Side-chain replacements in an antibody Fv against an Endozoicomonas integrase

The starting design was an antibody Fv of 229 residues, modelled against the N-terminal helices and loops of a site-specific integrase from an unclassified Endozoicomonas. All structures and binding changes described here were computed predictions, not measurements.

Target sequence: MPSPFMTEVRNTLRVRRYSYKTEQSYCYWIKYFIRYQNMKHPKNLGPDHVRQFLTYLAVQRRVATSTQNQALNALNFLYKQVLGRTLGDVSNLVRAKKPTRIPVVFERHEINAIFTVISRY

Starting design: VH: QVQLVESGGGVVQPGRSLRLSCAASGFTISKATIHWIRQSPGKGLEWVAIIWSDMDFKYYADSVKGRFTISRDNSKNTLYLQMNSLRAEDTAVYYCAKDLDGDAVFIDGMDVWGQGTTVTVSS VL: DIQMTQSPSTLSTSVGDRVTITCRASQSIESYLAWYQQKPGKAPKLLIYKASTLQSGVPSRFSGSGSGTEFTLTISSLQPDDFATYYCQQSYNGLTFGQGTKLEIK

Structure prediction before any mutation:
Amino acid sequence: MPSPFMTEVRNTLRVRRYSYKTEQSYCYWIKYFIRYQNMKHPKNLGPDHVRQFLTYLAVQRRVATSTQNQALNALNFLYKQVLGRTLGDVSNLVRAKKPTRIPVVFERHEINAIFTVISRY
Amino acid sequence: QVQLVESGGGVVQPGRSLRLSCAASGFTISKATIHWIRQSPGKGLEWVAIIWSDMDFKYYADSVKGRFTISRDNSKNTLYLQMNSLRAEDTAVYYCAKDLDGDAVFIDGMDVWGQGTTVTVSS
Amino acid sequence: DIQMTQSPSTLSTSVGDRVTITCRASQSIESYLAWYQQKPGKAPKLLIYKASTLQSGVPSRFSGSGSGTEFTLTISSLQPDDFATYYCQQSYNGLTFGQGTKLEIK
């Protein structure tokens, strides 16, 4: 039996012409937030609860910054577009760490050393 | 026929551990949201834990958090409740219960229950 | 936490009677309420969810009503099979059960 609340969330996303992938992502994060908050209705929650959840994602689940931002975007949508109020200030948020990019570029001396090692095998 | 069967109950001393099993038949346990509920004369029906079908998130009652762990073995279609550091107040009949099929954000109710397994924690 | 209080604790009644059991929440739970029936030695059985939706296979003599903080379960004409203990359960903020109402033969 579908939740009336989640039906409203999905209908709001579809009326506003969000993609199916965005719908799936936002529904996932909205459910996660509610479940984290002991299944409390989000109309009774506010910026402190959102900050707590996003901090939990960063500190305990160690999600990437992009993942934490997806959760924040979903919750901004929930409050503004479904519940009819802005989420407000979520300052003092513990941000997830940014991913490190490792370039795949070897210097010429490193290339030569690699070939020397491979030749011995 | 949709069915849940609990097992693993028994009499144990305080501080010991016990693992309960909840075997499912007639449905795939990994596709269902399952609760553990316990019932005692002193506290009546008390929710213990939930494992969600659609995310890696488990939630526990404050009275058991840090001591109990819910888990699932999909190859055996079986749910488990690992109970560590047992106390006298954990004495109860333990049920596993399937949540209603749906978008289980605000739990509508539990439509399939096992028969229960009794845990007694006493010296 | 939301506390659920049932009344009466015990009700003595006769086959054919109309029975009403009340469940009160310590704060509004909107319509996120379920009713269960339990017989001795058996697991609870879901009767009603969303305050008033009858579960499949439950006799139509059972009905639920209410919203907010006060809810009722009604059995329109009691049958012998209906002597049991009845529990309400809220799911608006966590999961909390009432203490039960035992329905006994008079």

Residues are numbered sequentially along each chain, not by an antibody scheme. Heavy-chain CDR-H2 lay along the target helix carrying K31, Y32 and R35. CDR-H3 reached a hydrophobic patch around target F5, M6, I34 and M39, and both loops set acidic side chains against basic ones. The light chain mainly met the target loop from N38 to N44. Each design was compared with the baseline, the best design up to that point.

The first design made the heavy-chain replacements I34M/D103E. Heavy-chain I34 had no steady target contact, while D103 formed salt bridges with target R10 and K31. One would expect this variant to bind more tightly than the start, and it became the baseline. E103 kept the salt bridges, packed against target M6 and made a backbone hydrogen bond to target R35. Glutamate's longer reach may have helped, although heavy-chain M34, still without steady contact, could have contributed indirectly.

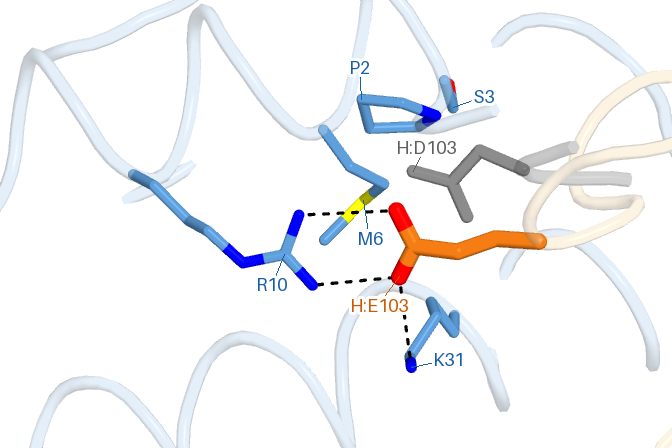
Heavy-chain D103E, with the old side chain overlaid in gray, the new one in orange, and target M6, R10 and K31 in blue. Throughout, dashed lines are the polar contacts of just the one model drawn; the discussion ignores those that don't recur across predictions.

Heavy-chain F57I was paired with light-chain Y92T. F57 had rested against target Y32, R35 and Y36, and Y92 had packed against and hydrogen-bonded to target N44. Predicted target engagement was reduced relative to the baseline. I57 retained only target Y32, and T92 merely grazed target M39 and K40. The smaller side chains probably covered less surface, but their effects could not be separated.

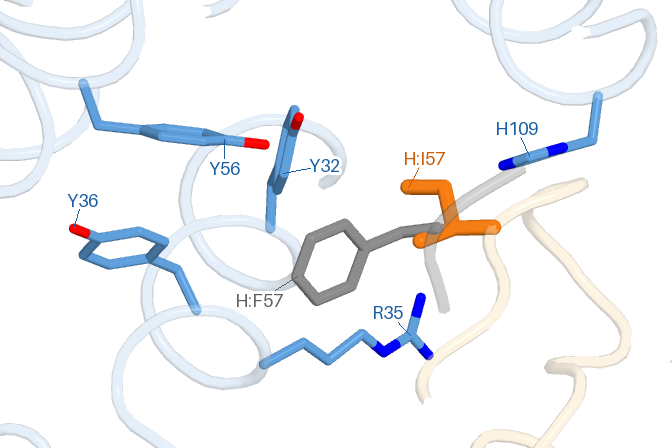
Heavy-chain F57I with target Y32, R35 and Y36.

Heavy-chain M55D/F106D came next. M55 had touched target Y28, K31, Y32 and R35, while F106 sat among target F5, I34 and M39 through P42. Modelled in the complex, the variant seemed a far weaker binder. D55 formed a salt bridge with target R35, and D106 traded the ring's packing for a hydrogen bond to target S3. The new polar contacts apparently could not repay the lost hydrophobic burial.

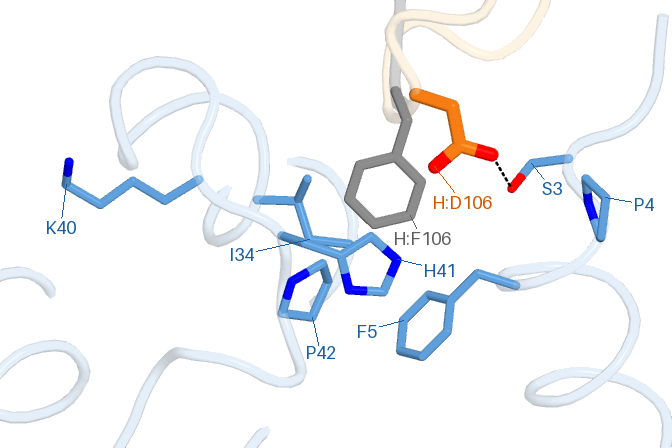
Heavy-chain F106D with target S3, F5, I34, H41 and P42.

Heavy-chain W52F replaced a tryptophan lying against target R35 and M39. The variant's predicted grip was looser than before. F52 touched the same residues, but the pose shifted, and contacts with target Y36 and N38 were lost elsewhere. The larger indole may have set the spacing for its neighbours.

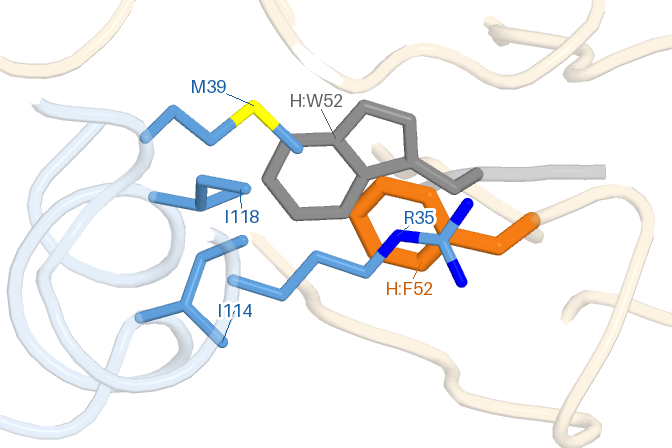
Heavy-chain W52F with target R35, M39, I114 and I118.

Heavy-chain W52Y changed the same tryptophan beside target R35 and M39. The prediction was a worse binder. Y52 packed against target R35 and hydrogen-bonded to the backbone of target M39, while heavy-chain D54 and M55 lost their hold on target K31. A hydroxyl seemingly did not compensate for a smaller ring.

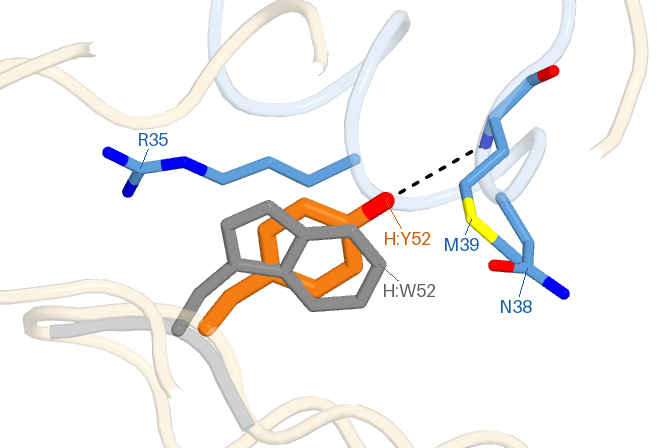
Heavy-chain W52Y with target R35, N38 and M39.

Another design combined heavy-chain W52S with light-chain Y92D, replacing residues that touched target R35 and M39, and target N44, respectively. Against this target, it was computed to be a far worse binder than the baseline. The complex could not be modelled reliably, so its contacts were unknown. Losing aromatic surface on both chains was a plausible cause.

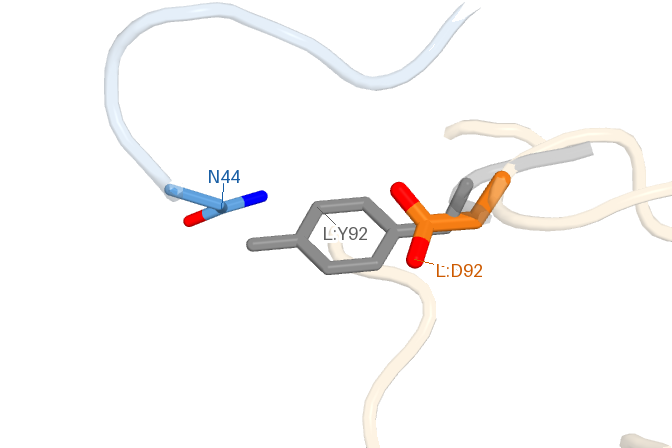
Light-chain Y92D with target N44.

Light-chain E30H replaced the salt-bridge partner of target K43. One would expect this variant to bind more weakly than the baseline. H30 leaned on target N44 instead, and light-chain Y92 and G94 lost their hydrogen bonds to the same loop. The negative charge probably helped position the light chain.

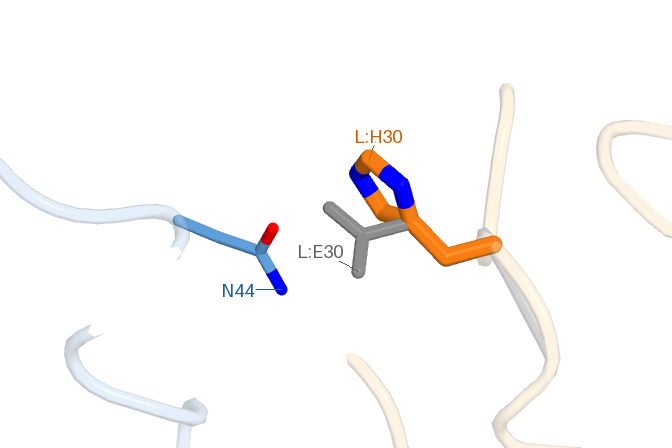
Light-chain E30H with target N44.

Heavy-chain D101A changed an aspartate that packed against target M1. Modelled engagement was greatly reduced. A101 only brushed that methionine, and light-chain Y92 gained contact with target H41. Such small changes did not explain so large a loss.

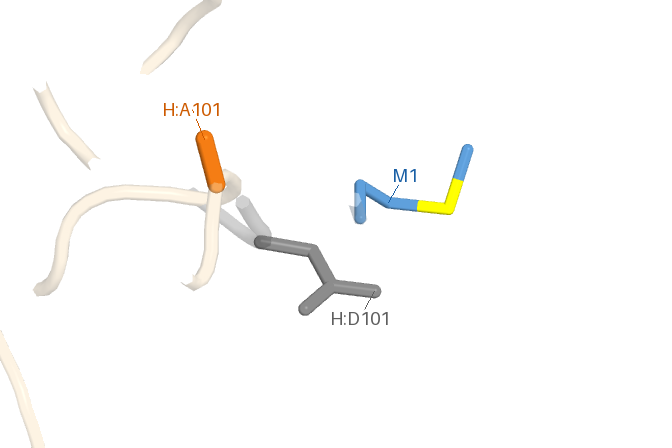
Heavy-chain D101A with target M1.

Heavy-chain D101Q put glutamine in place of the same aspartate at target M1. In the modelled complex it appeared a stronger binder, and it became the baseline. Q101 only skimmed target S3 and P4, but heavy-chain E103 gained a backbone-to-backbone hydrogen bond with target M1. Since alanine and glutamine both gave up the original packing, a polar side chain here may have mattered mainly for the shape of CDR-H3.

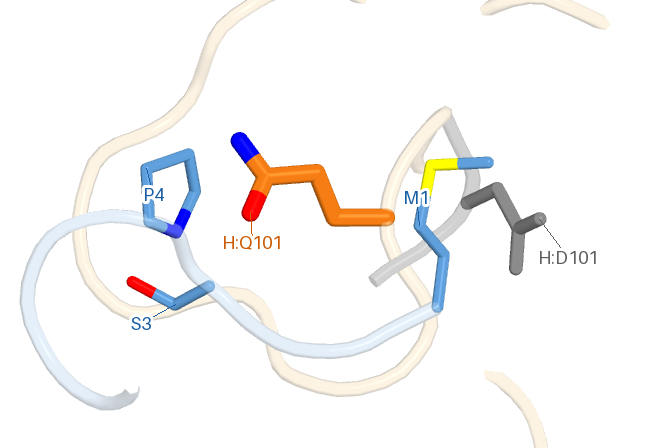
Heavy-chain D101Q with target M1, S3 and P4.

Heavy-chain F57Q/E103Q altered two loops. F57 had covered target Y32, R35 and Y36, while E103 held the target's N-terminus and paired with its R10 and K31. The predicted grip was far looser, and no dependable pose emerged. Losing the ring, the charge or both could have been responsible.

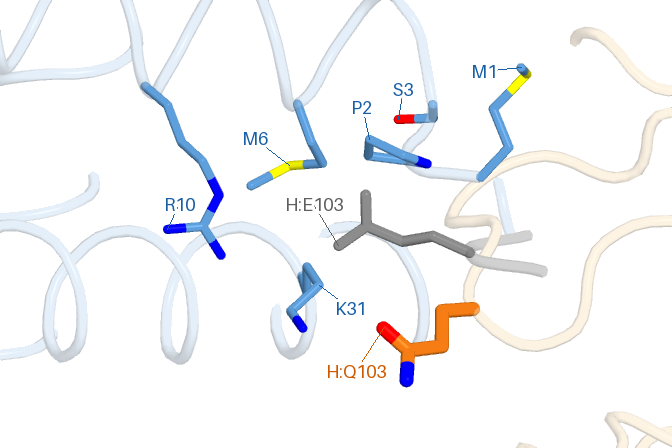
Heavy-chain E103Q with target M1, S3, M6, R10 and K31.

Heavy-chain D54A was tried with light-chain Y32S. D54 had formed salt bridges with target K31 and R35, whereas light-chain Y32 scarcely reached target H41. The prediction was a much worse binder, with uncertain placement. The missing carboxylate was the natural suspect, though this pairing did not isolate it.

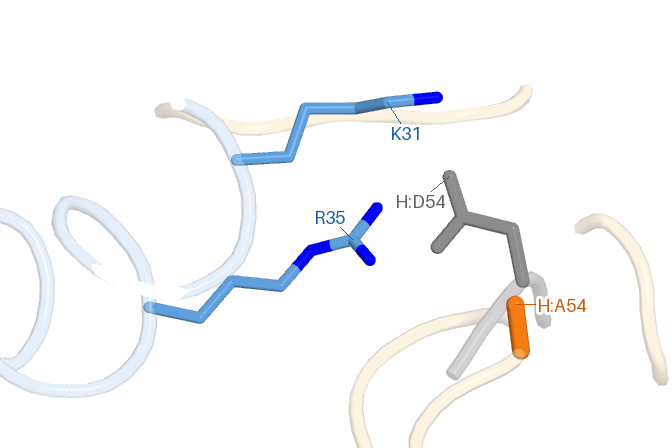
Heavy-chain D54A with target K31 and R35.

Heavy-chain W52F was then made in the baseline carrying Q101, where the tryptophan still met target R35 and M39. This variant was predicted to be a far worse binder than that baseline. F52 kept both partners, but heavy-chain F57 left target Y36, and light-chain G94 and L95 lost contacts with target N38 and M39. Again, tryptophan seemed to support the surrounding interface.

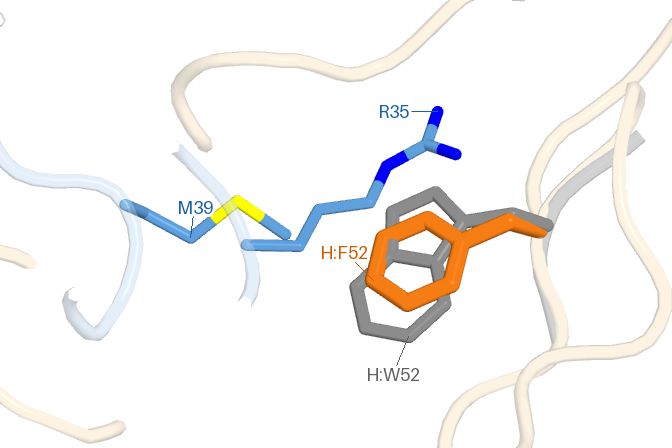
Heavy-chain W52F with target R35 and M39.

Heavy-chain D56Y replaced an aspartate that had paired with target R61 at the start but had no steady contact in the baseline. One would expect the variant to bind far more weakly. No trustworthy arrangement was found, so contacts offered no explanation. The aspartate may have supported the CDR-H2 turn or complemented the nearby positive charge.

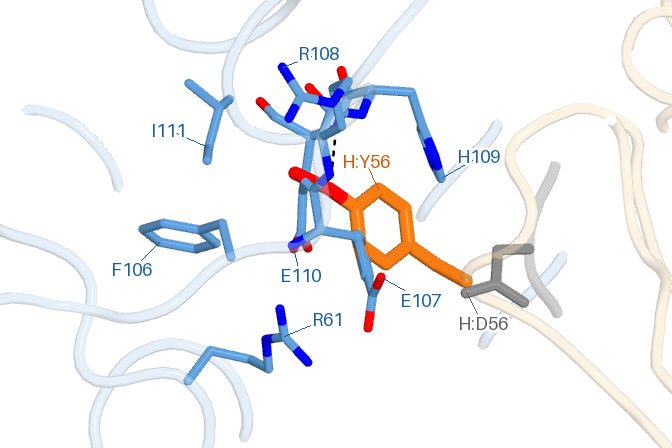
Heavy-chain D56Y with target R61 and target F106 through I111.

Heavy-chain Y59P replaced a tyrosine resting on target N38. Computed engagement improved, and this design became the baseline. P59 made no steady contact itself. Light-chain E30 gained a hydrogen bond to target N44, and light-chain Y92 packed against target K40 and N44, although light-chain L95 eased off target M39. Proline perhaps let the light chain settle differently against this loop.

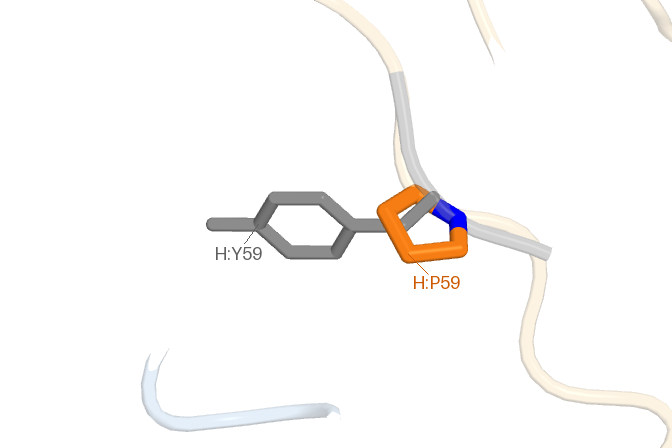
Heavy-chain Y59P, with no target residue near enough to be drawn.

Heavy-chain D54L exchanged the partner of target K31 and R35 for a nonpolar residue of similar shape. On modelling, it seemed a far weaker binder and could not be placed with confidence. This single replacement suggested that the charge mattered, consistent with the earlier design containing D54A.

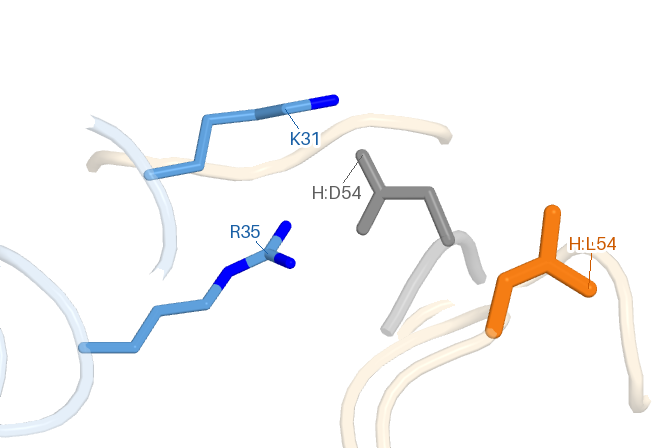
Heavy-chain D54L with target K31 and R35.

Heavy-chain F106Y added a hydroxyl to the ring nestled among target F5, I34, M39, H41 and P42. The predicted grip was much looser. Y106 retained only target I34 and M39, and heavy-chain E103 lost its hydrogen bonds to target M1 and S3. The pocket probably had little room for an extra polar group.

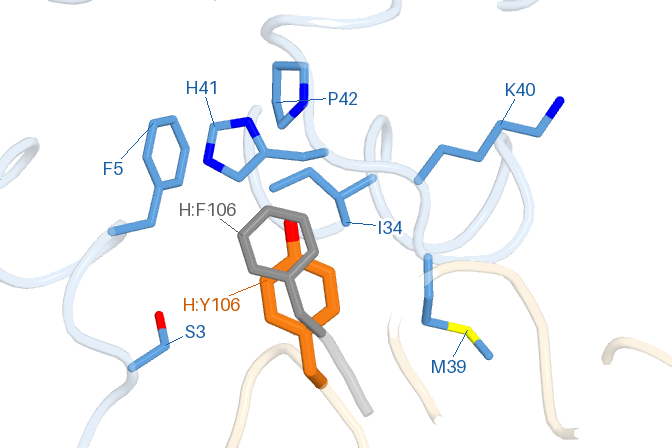
Heavy-chain F106Y with target F5, I34, M39, H41 and P42.

Light-chain L95E replaced a leucine in glancing contact with target M39. The variant was predicted to be about as good a binder as the baseline and was not carried forward. E95 had no steady target contact, suggesting that this position contributed little by then.

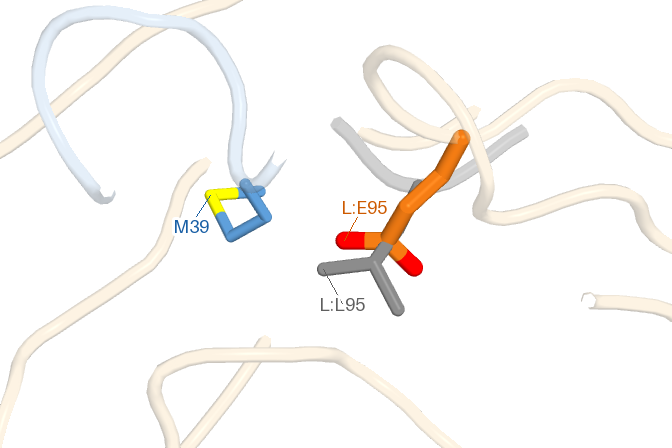
Light-chain L95E with target M39.

The best design overall carried heavy-chain I34M/Y59P/D101Q/D103E and an unchanged light chain. It was predicted to bind far better than the start, with a confidently modelled interface.

Final design: VH: QVQLVESGGGVVQPGRSLRLSCAASGFTISKATMHWIRQSPGKGLEWVAIIWSDMDFKPYADSVKGRFTISRDNSKNTLYLQMNSLRAEDTAVYYCAKDLQGEAVFIDGMDVWGQGTTVTVSS VL: DIQMTQSPSTLSTSVGDRVTITCRASQSIESYLAWYQQKPGKAPKLLIYKASTLQSGVPSRFSGSGSGTEFTLTISSLQPDDFATYYCQQSYNGLTFGQGTKLEIK

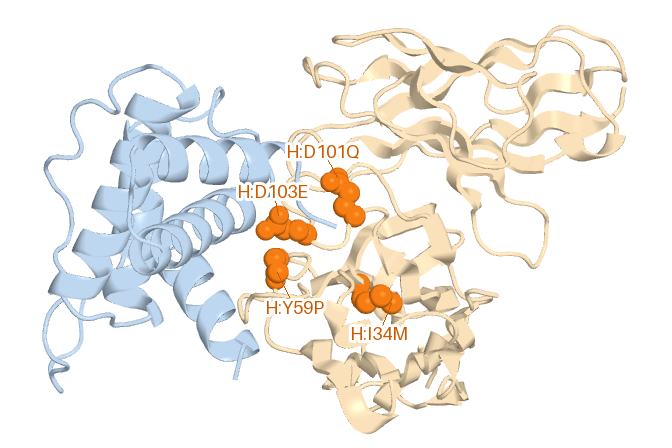
The final complex, with the target in pale blue, the binder in pale orange, and side chains that differ from the start as orange spheres.

For this target, the predictions favored acidic side chains facing basic ones: heavy-chain D54 at target K31 and R35, heavy-chain E103 at target R10 and K31, and light-chain E30 at target K43. They also favored closely fitted hydrophobic rings, above all heavy-chain W52 against target R35 and M39, and heavy-chain F106 in the pocket around target F5 and I34. Heavy-chain M55 and F57 and light-chain Y92 added packing, though they were replaced only in pairs. At the margins, the predictions preferred heavy-chain Q101, P59 and D56, so little contact did not mean freedom to change. They disfavored removing the salt-bridging charges, shrinking heavy-chain W52, making heavy-chain F106 more polar, and placing alanine at heavy-chain 101 or tyrosine at heavy-chain 56.